# Reading a ThiS minibinder, swap by swap

ThiS is a small bacterial sulfur carrier protein used in making thiamine. The site considered here runs across its strands, neighbouring loops, a short helix and the glycine-rich tail.

Target sequence: MKVRVNGREESLPDGNVTLQELVETRGLVPERVVVELNLEVIPREHWPTVSLQAEDSVELVSFVGGG

The starting design, a 94-residue helical minibinder: SPEKRRQLQEVKDAAAALKAAVPGVNITKDQKKILKEFLDALMDHVGSVEEAEAAMAIVSRLIAIHKKKGEVNYASVLEQILGLLKTLRATLAQ

Predicted structure:
Amino acid sequence: MKVRVNGREESLPDGNVTLQELVETRGLVPERVVVELNLEVIPREHWPTVSLQAEDSVELVSFVGGG
Amino acid sequence: SPEKRRQLQEVKDAAAALKAAVPGVNITKDQKKILKEFLDALMDHVGSVEEAEAAMAIVSRLIAIHKKKGEVNYASVLEQILGLLKTLRATLAQ
């Protein structure tokens, strides 16, 4: 399935890919990430139960840049 | 720079104070969680100018959406978070 992540089109495996899995596979620290799915911010506790769909638009904002 | 480090600490302290006020705001549980997540991120880490700008874009969209819904208490706290993000961005850009 095709989704848009941070303005770039990405192909994800068909099936049940959750927001939690998306964050984890990118190696992001969950406590430092804000997720917006289709213009809606999704609280971290809901990420394991929210599955991505084709054409979804996700913004992942991580505050781990500095050091 | 010691001055930049002090200014970043002021943003973190202000975020902590705002987070402490969130439980008393008349908004939904999910809205409280979202505010706490933004404020925790501000308190725990200092990102780049680009990350601050991305966060500002999300918060600006939330303010617009929730003002249109009449959710003034939620939008008001988001405006305070936007102000902290603007200060963070300015400090990081020094």

All structures and binding effects here come from computation, not experiment. Each design makes its swaps in the best one so far, called the incumbent.

## 1. R61G

I need a binder at least as good as the start. Does R61G clear that bar?

Prediction: No, it falls short. Glycine may loosen the binder's helix 3, but neither design has a reliable pose from which to read contacts.

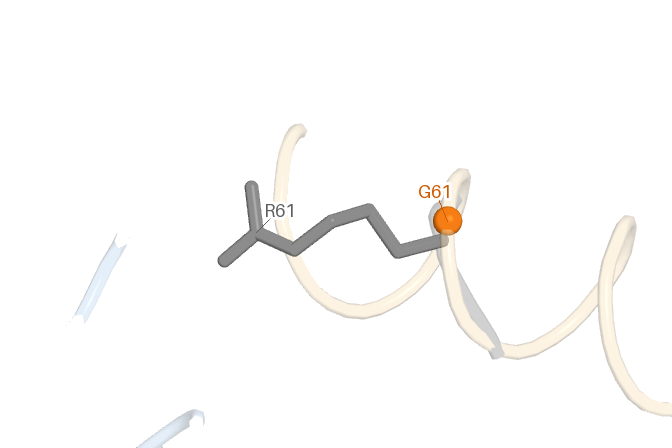
R61G, with the old binder laid onto the new pose: close-ups show old side chains gray, new ones orange and target residues blue, though none is near enough here. Throughout, dashed lines are the polar contacts of just the one model drawn; the text goes by what most predictions agree on, which may be fewer bonds.

## 2. F38W and L62F

Suppose F38W and L62F are introduced. What happens to binding?

Prediction: It probably weakens. The swaps add aromatic bulk to helices 2 and 3. With the pose still uncertain, contacts cannot explain the loss.

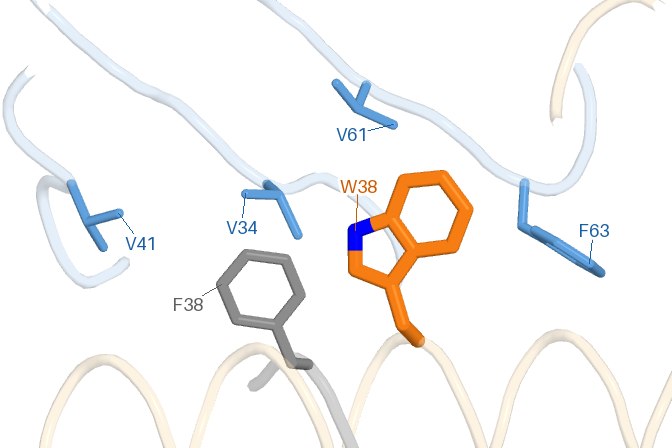
F38W with target Val34, Val41, Val61 and Phe63.

## 3. D30L and F38V

Do D30L and F38V sacrifice binding strength?

Prediction: Yes, strength is lost. Helix 2 gives up a charge and an aromatic ring together, and again no dependable pose emerges. The start remains the incumbent.

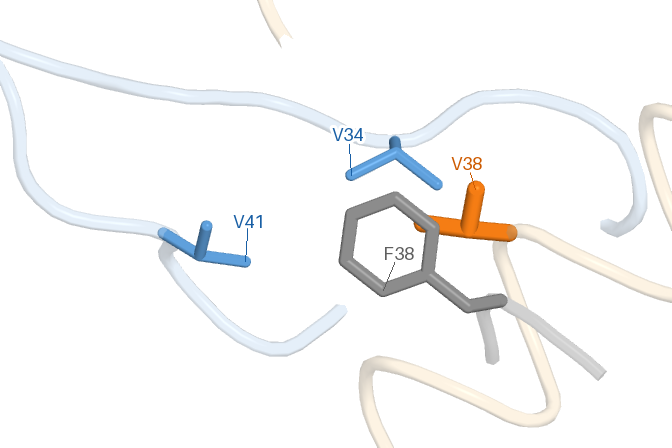
F38V with target Val34 and Val41.

## 4. A41I

After A41I, how well does this binder bind?

Prediction: Probably far better than before. The binder now takes a well-defined pose, with Ile41 on helix 2 resting against target Phe63. Isoleucine's larger hydrophobic side chain plausibly fills space that alanine cannot. This design becomes the incumbent.

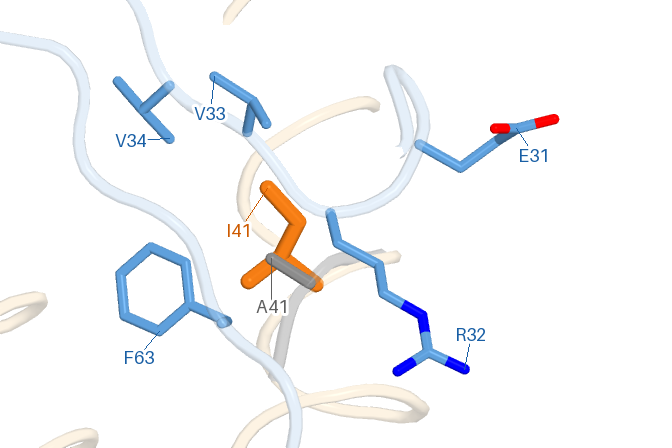
A41I with target Arg32, Val33, Val34 and Phe63.

## 5. H45R

Briefly: what does H45R do to binding?

Prediction: It impairs it severely. His45 on helix 2 lies against target Arg32 and Phe63 and shares a backbone hydrogen bond with target Gly65. Arginine keeps these contacts but brings a positive charge near Arg32. Losing the histidine ring's fit may matter, with repulsion adding to the cost.

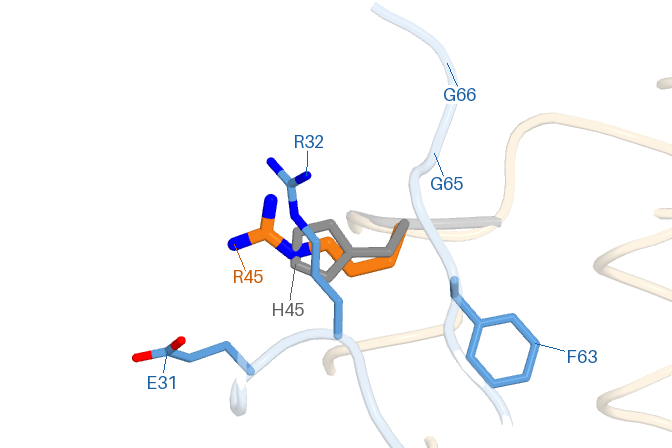
H45R with target Arg32, Phe63 and Gly65.

## 6. K33H

Does K33H weaken the interaction?

Prediction: No, it is essentially unaffected. Lys33 on helix 2 forms a salt bridge with target Glu45. Histidine still touches that residue without the bridge, suggesting the charge pair adds little. The incumbent keeps lysine.

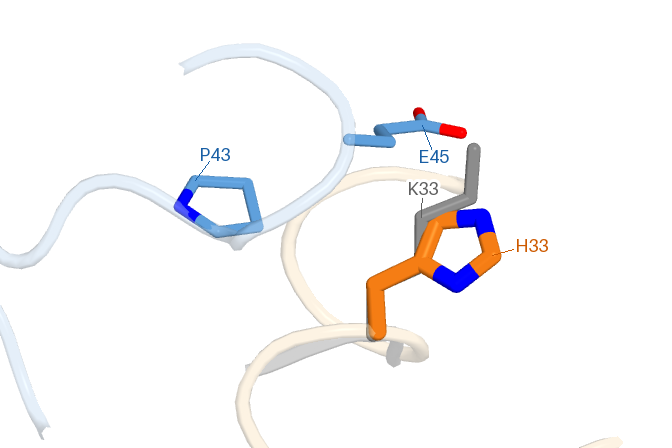
K33H with target Pro43 and Glu45.

## 7. I34V

Is the I34V design at least as good as the incumbent?

Prediction: Yes, it roughly matches it. Like Ile34 on helix 2, valine contacts target Val41 and Pro43. It is one carbon smaller but likewise branches next to the backbone, which may preserve the fit. The swap is not carried forward.

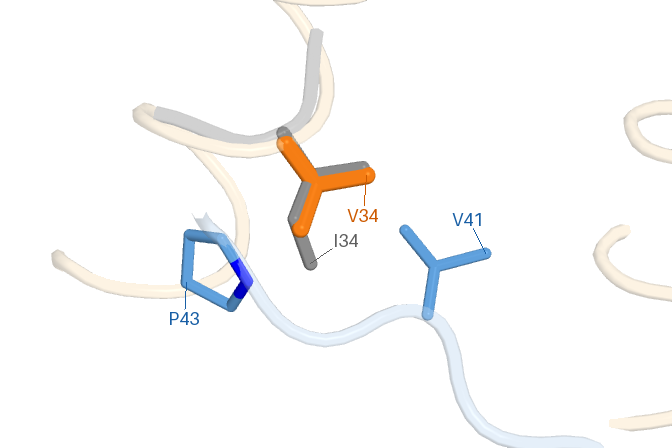
I34V with target Val41 and Pro43.

## 8. R61Q

Suppose R61Q goes into the binder. What happens to binding?

Prediction: It probably weakens sharply. Arg61 on helix 3 makes a salt bridge with target Glu36, whereas the glutamine design has no reliable pose. A shorter, neutral side chain apparently cannot replace that pairing.

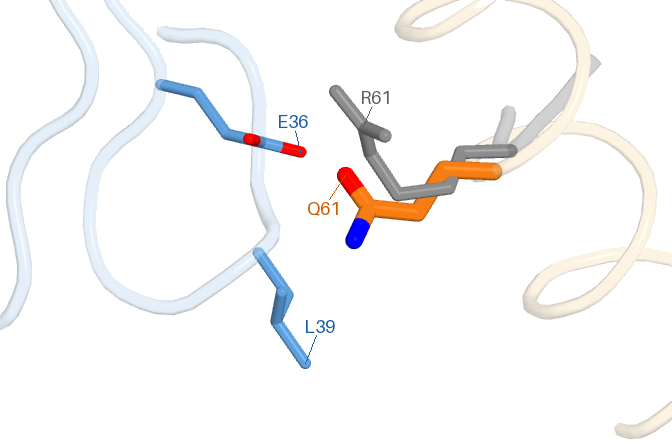
R61Q with target Glu36 and Leu39.

## 9. D44Y

Does D44Y sacrifice binding strength?

Prediction: No, strength is about the same. Asp44 on helix 2 only grazes target Gly65, Gly66 and Gly67, and so does tyrosine. Such light contact may explain the tolerance. The incumbent stands.

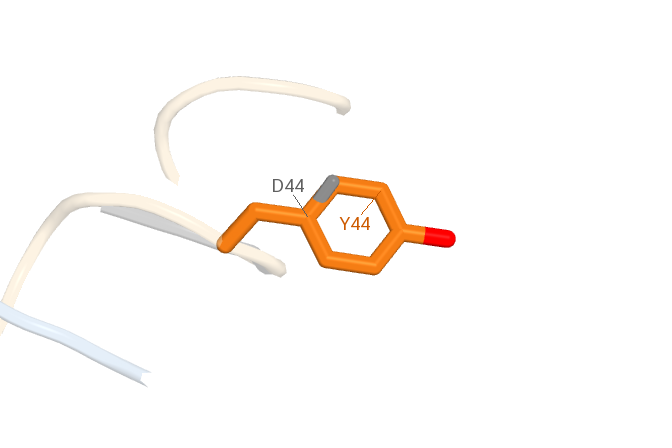
D44Y, with no target residue near enough to draw.

## 10. D30G and H45E

After D30G and H45E, how well does the binder bind?

Prediction: Probably far less well. Asp30 on helix 2 touches and hydrogen-bonds to target His46, though it sits near the like-charged target Glu45. Glycine removes that side chain, while glutamate replaces the binder ring that meets target Arg32 and Phe63. The pose becomes uncertain, and either swap could be responsible.

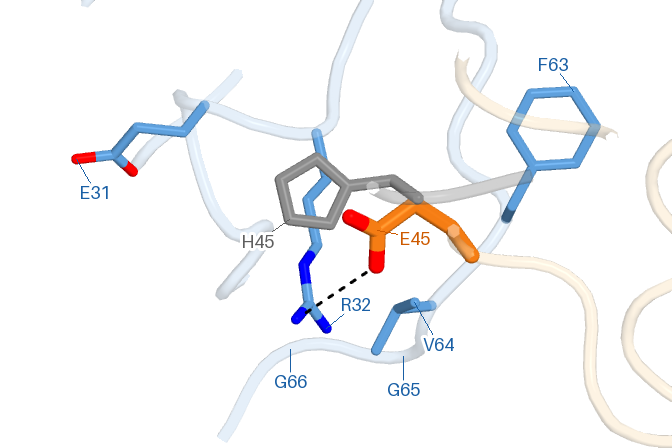
H45E with target Glu31, Arg32, Phe63 and Gly65.

## 11. I34M and H45Q

In short: how do I34M and H45Q affect binding?

Prediction: They impair it greatly. Flexible side chains replace two helix 2 contacts, isoleucine against target Val41 and Pro43 and histidine against target Arg32 and Phe63. No trustworthy pose remains. This fits a preference for histidine, but the two effects cannot be separated.

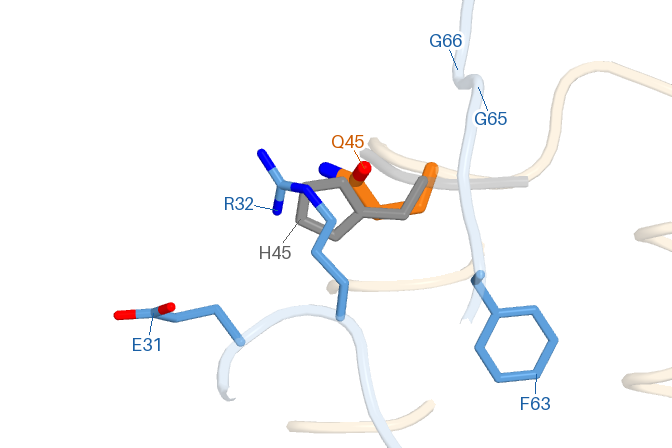
H45Q with target Arg32, Phe63 and Gly65.

## 12. E51L

Does E51L weaken the interaction?

Prediction: Yes, by a wide margin. Glu51 on helix 3 leans on target Phe63 and hydrogen-bonds to the backbone of target Val64 and Gly65. Leucine's side chain cannot make those bonds, a likely reason this design lacks a clear pose.

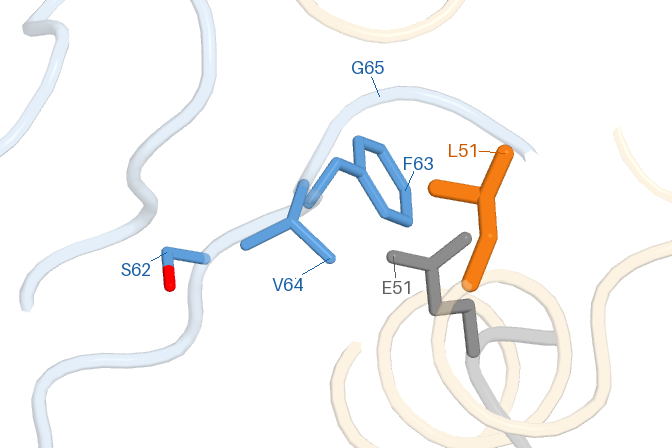
E51L with target Phe63, Val64 and Gly65.

## 13. I34Y and E51Y

I need to at least match the incumbent. Do I34Y and E51Y clear that bar?

Prediction: No, they fall far short. Bulky rings replace the binder's isoleucine beside target Val41 and Pro43 and the glutamate that holds the target's tail. The pose is no longer dependable, and either ring might be a poor fit.

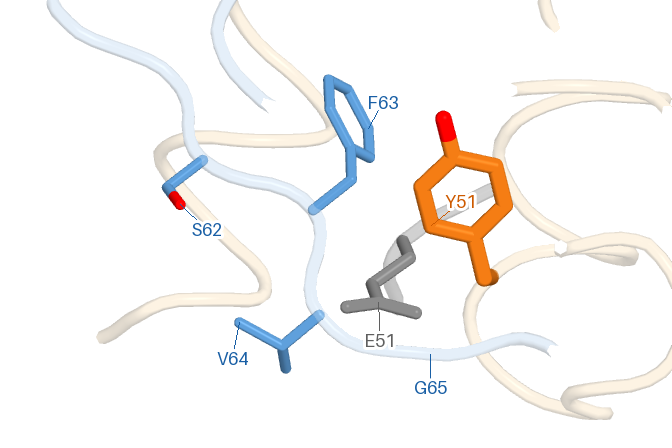
E51Y laid onto the earlier design's pose, with target Phe63, Val64 and Gly65.

## 14. I34L

Suppose I34L is introduced. What happens to binding?

Prediction: It probably weakens a great deal. Binder Ile34 reaches both Val41 and Pro43 of the target, while leucine keeps only Val41. Leucine is the same size as isoleucine and the smaller valine is tolerated, so the position of the branch seems to matter more than bulk.

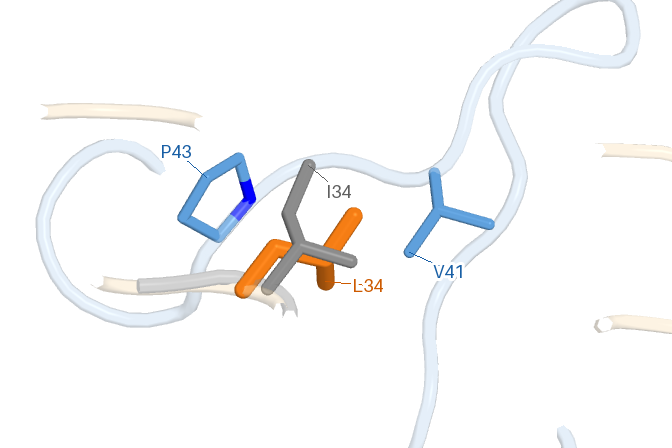
I34L with target Val41 and Pro43.

## 15. L62Q

Does L62Q sacrifice binding strength?

Prediction: No, strength improves. Leu62 on helix 3 touches target Val41. Glutamine keeps that contact and adds hydrogen bonds to target Glu36 and the backbone of target Leu39. Binder Ile58 loses its contact with Glu36, but the amide's new bonds appear to outweigh that. This design, carrying A41I and L62Q, becomes the incumbent.

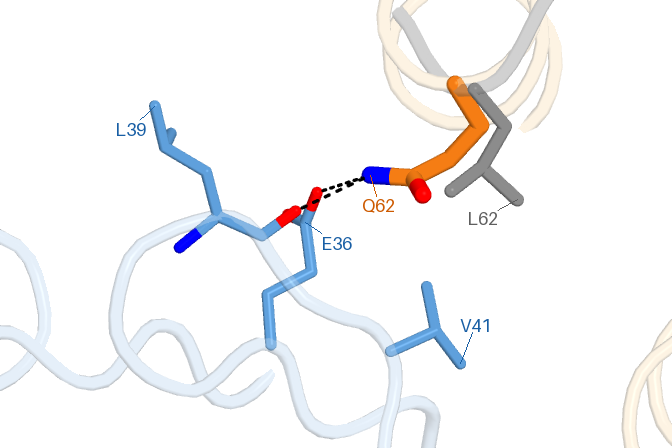
L62Q with target Glu36, Leu39 and Val41.

## 16. A16S and K33L

After A16S and K33L, how well does the binder bind?

Prediction: Probably about as well as before. Position 16 on helix 1 has no lasting target contact with either residue. At binder position 33, leucine loses the salt bridge to target Glu45 but still touches it and adds target Pro43. The bridge again looks dispensable, and neither swap is kept.

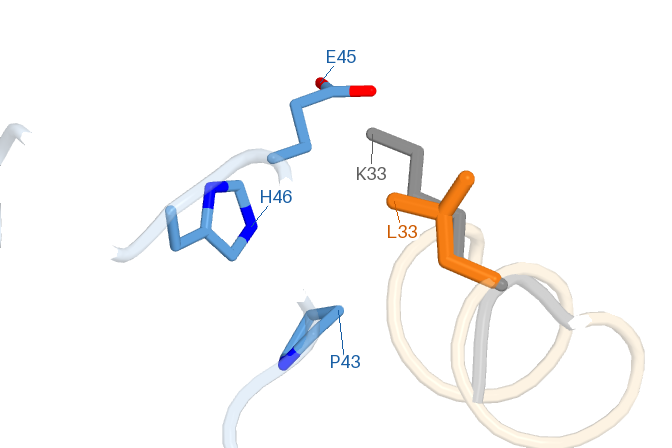
K33L with target Pro43, Glu45 and His46.

## 17. A55L and L88K

Briefly: what do A55L and L88K do to binding?

Prediction: They improve it. Ala55 on helix 3 already meets target Phe63, and leucine offers that ring more hydrophobic surface. On helix 4, Leu88 has no consistent target contact, while lysine just brushes target Gly67.

Elsewhere, binder Asp44 gains a backbone hydrogen bond with Gly67, and binder Ala54 gains contact with Phe63 as binder Val46 loses it. Better packing and a better-held tail could both contribute, so neither swap earns sole credit. Both are kept.

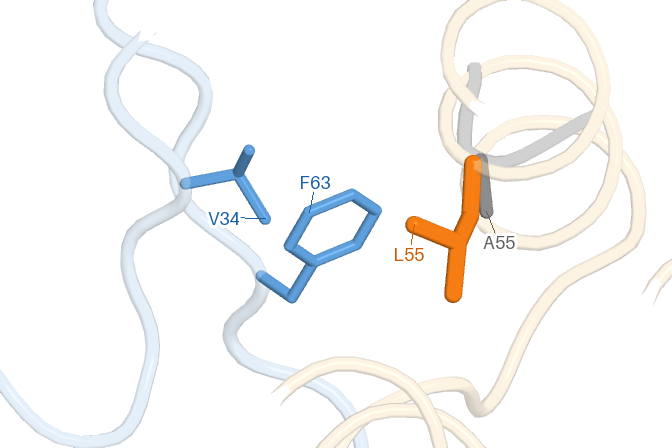
A55L with target Val34 and Phe63.

## What ThiS wants from a binder

Design 17 is the best overall, combining A41I, A55L, L62Q and L88K. It has a confidently modelled interface and is predicted to bind far better than the start.

Final sequence: SPEKRRQLQEVKDAAAALKAAVPGVNITKDQKKILKEFLDILMDHVGSVEEAEALMAIVSRQIAIHKKKGEVNYASVLEQILGLLKTKRATLAQ

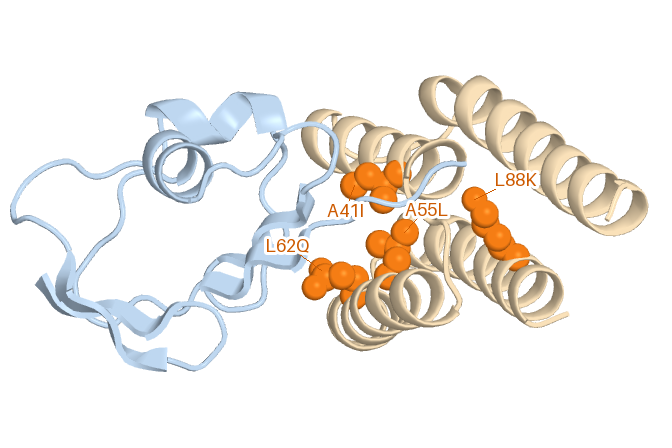
The final complex, with the target pale blue, the binder pale orange and side chains that differ from the start as orange spheres.

The predictions favor hydrophobic packing from helices 2 and 3 around target Phe63. Binder Ile41 has the clearest support, with Ala54 and Leu55 alongside it. Binder Phe38 and Ile58 extend this surface over the target's valines, although neither is tested alone. At binder position 34, a side chain branched next to the backbone, isoleucine or valine, suits target Val41 and Pro43.

They also favor specific polar partners. The binder's His45 and Glu51 flank target Phe63 and hydrogen-bond to the tail's backbone, while its Arg61 and Gln62 offer target Glu36 a positive charge and an amide. Binder positions 33 and 44 are more forgiving of the swaps tried.

The changes to avoid, by these predictions, are leucine at binder position 34, replacing His45, and removing the charged groups of Glu51 or Arg61. Hydrophobic bulk seems to help where it extends the packing, and to hurt where it displaces hydrogen bonds to the target's tail.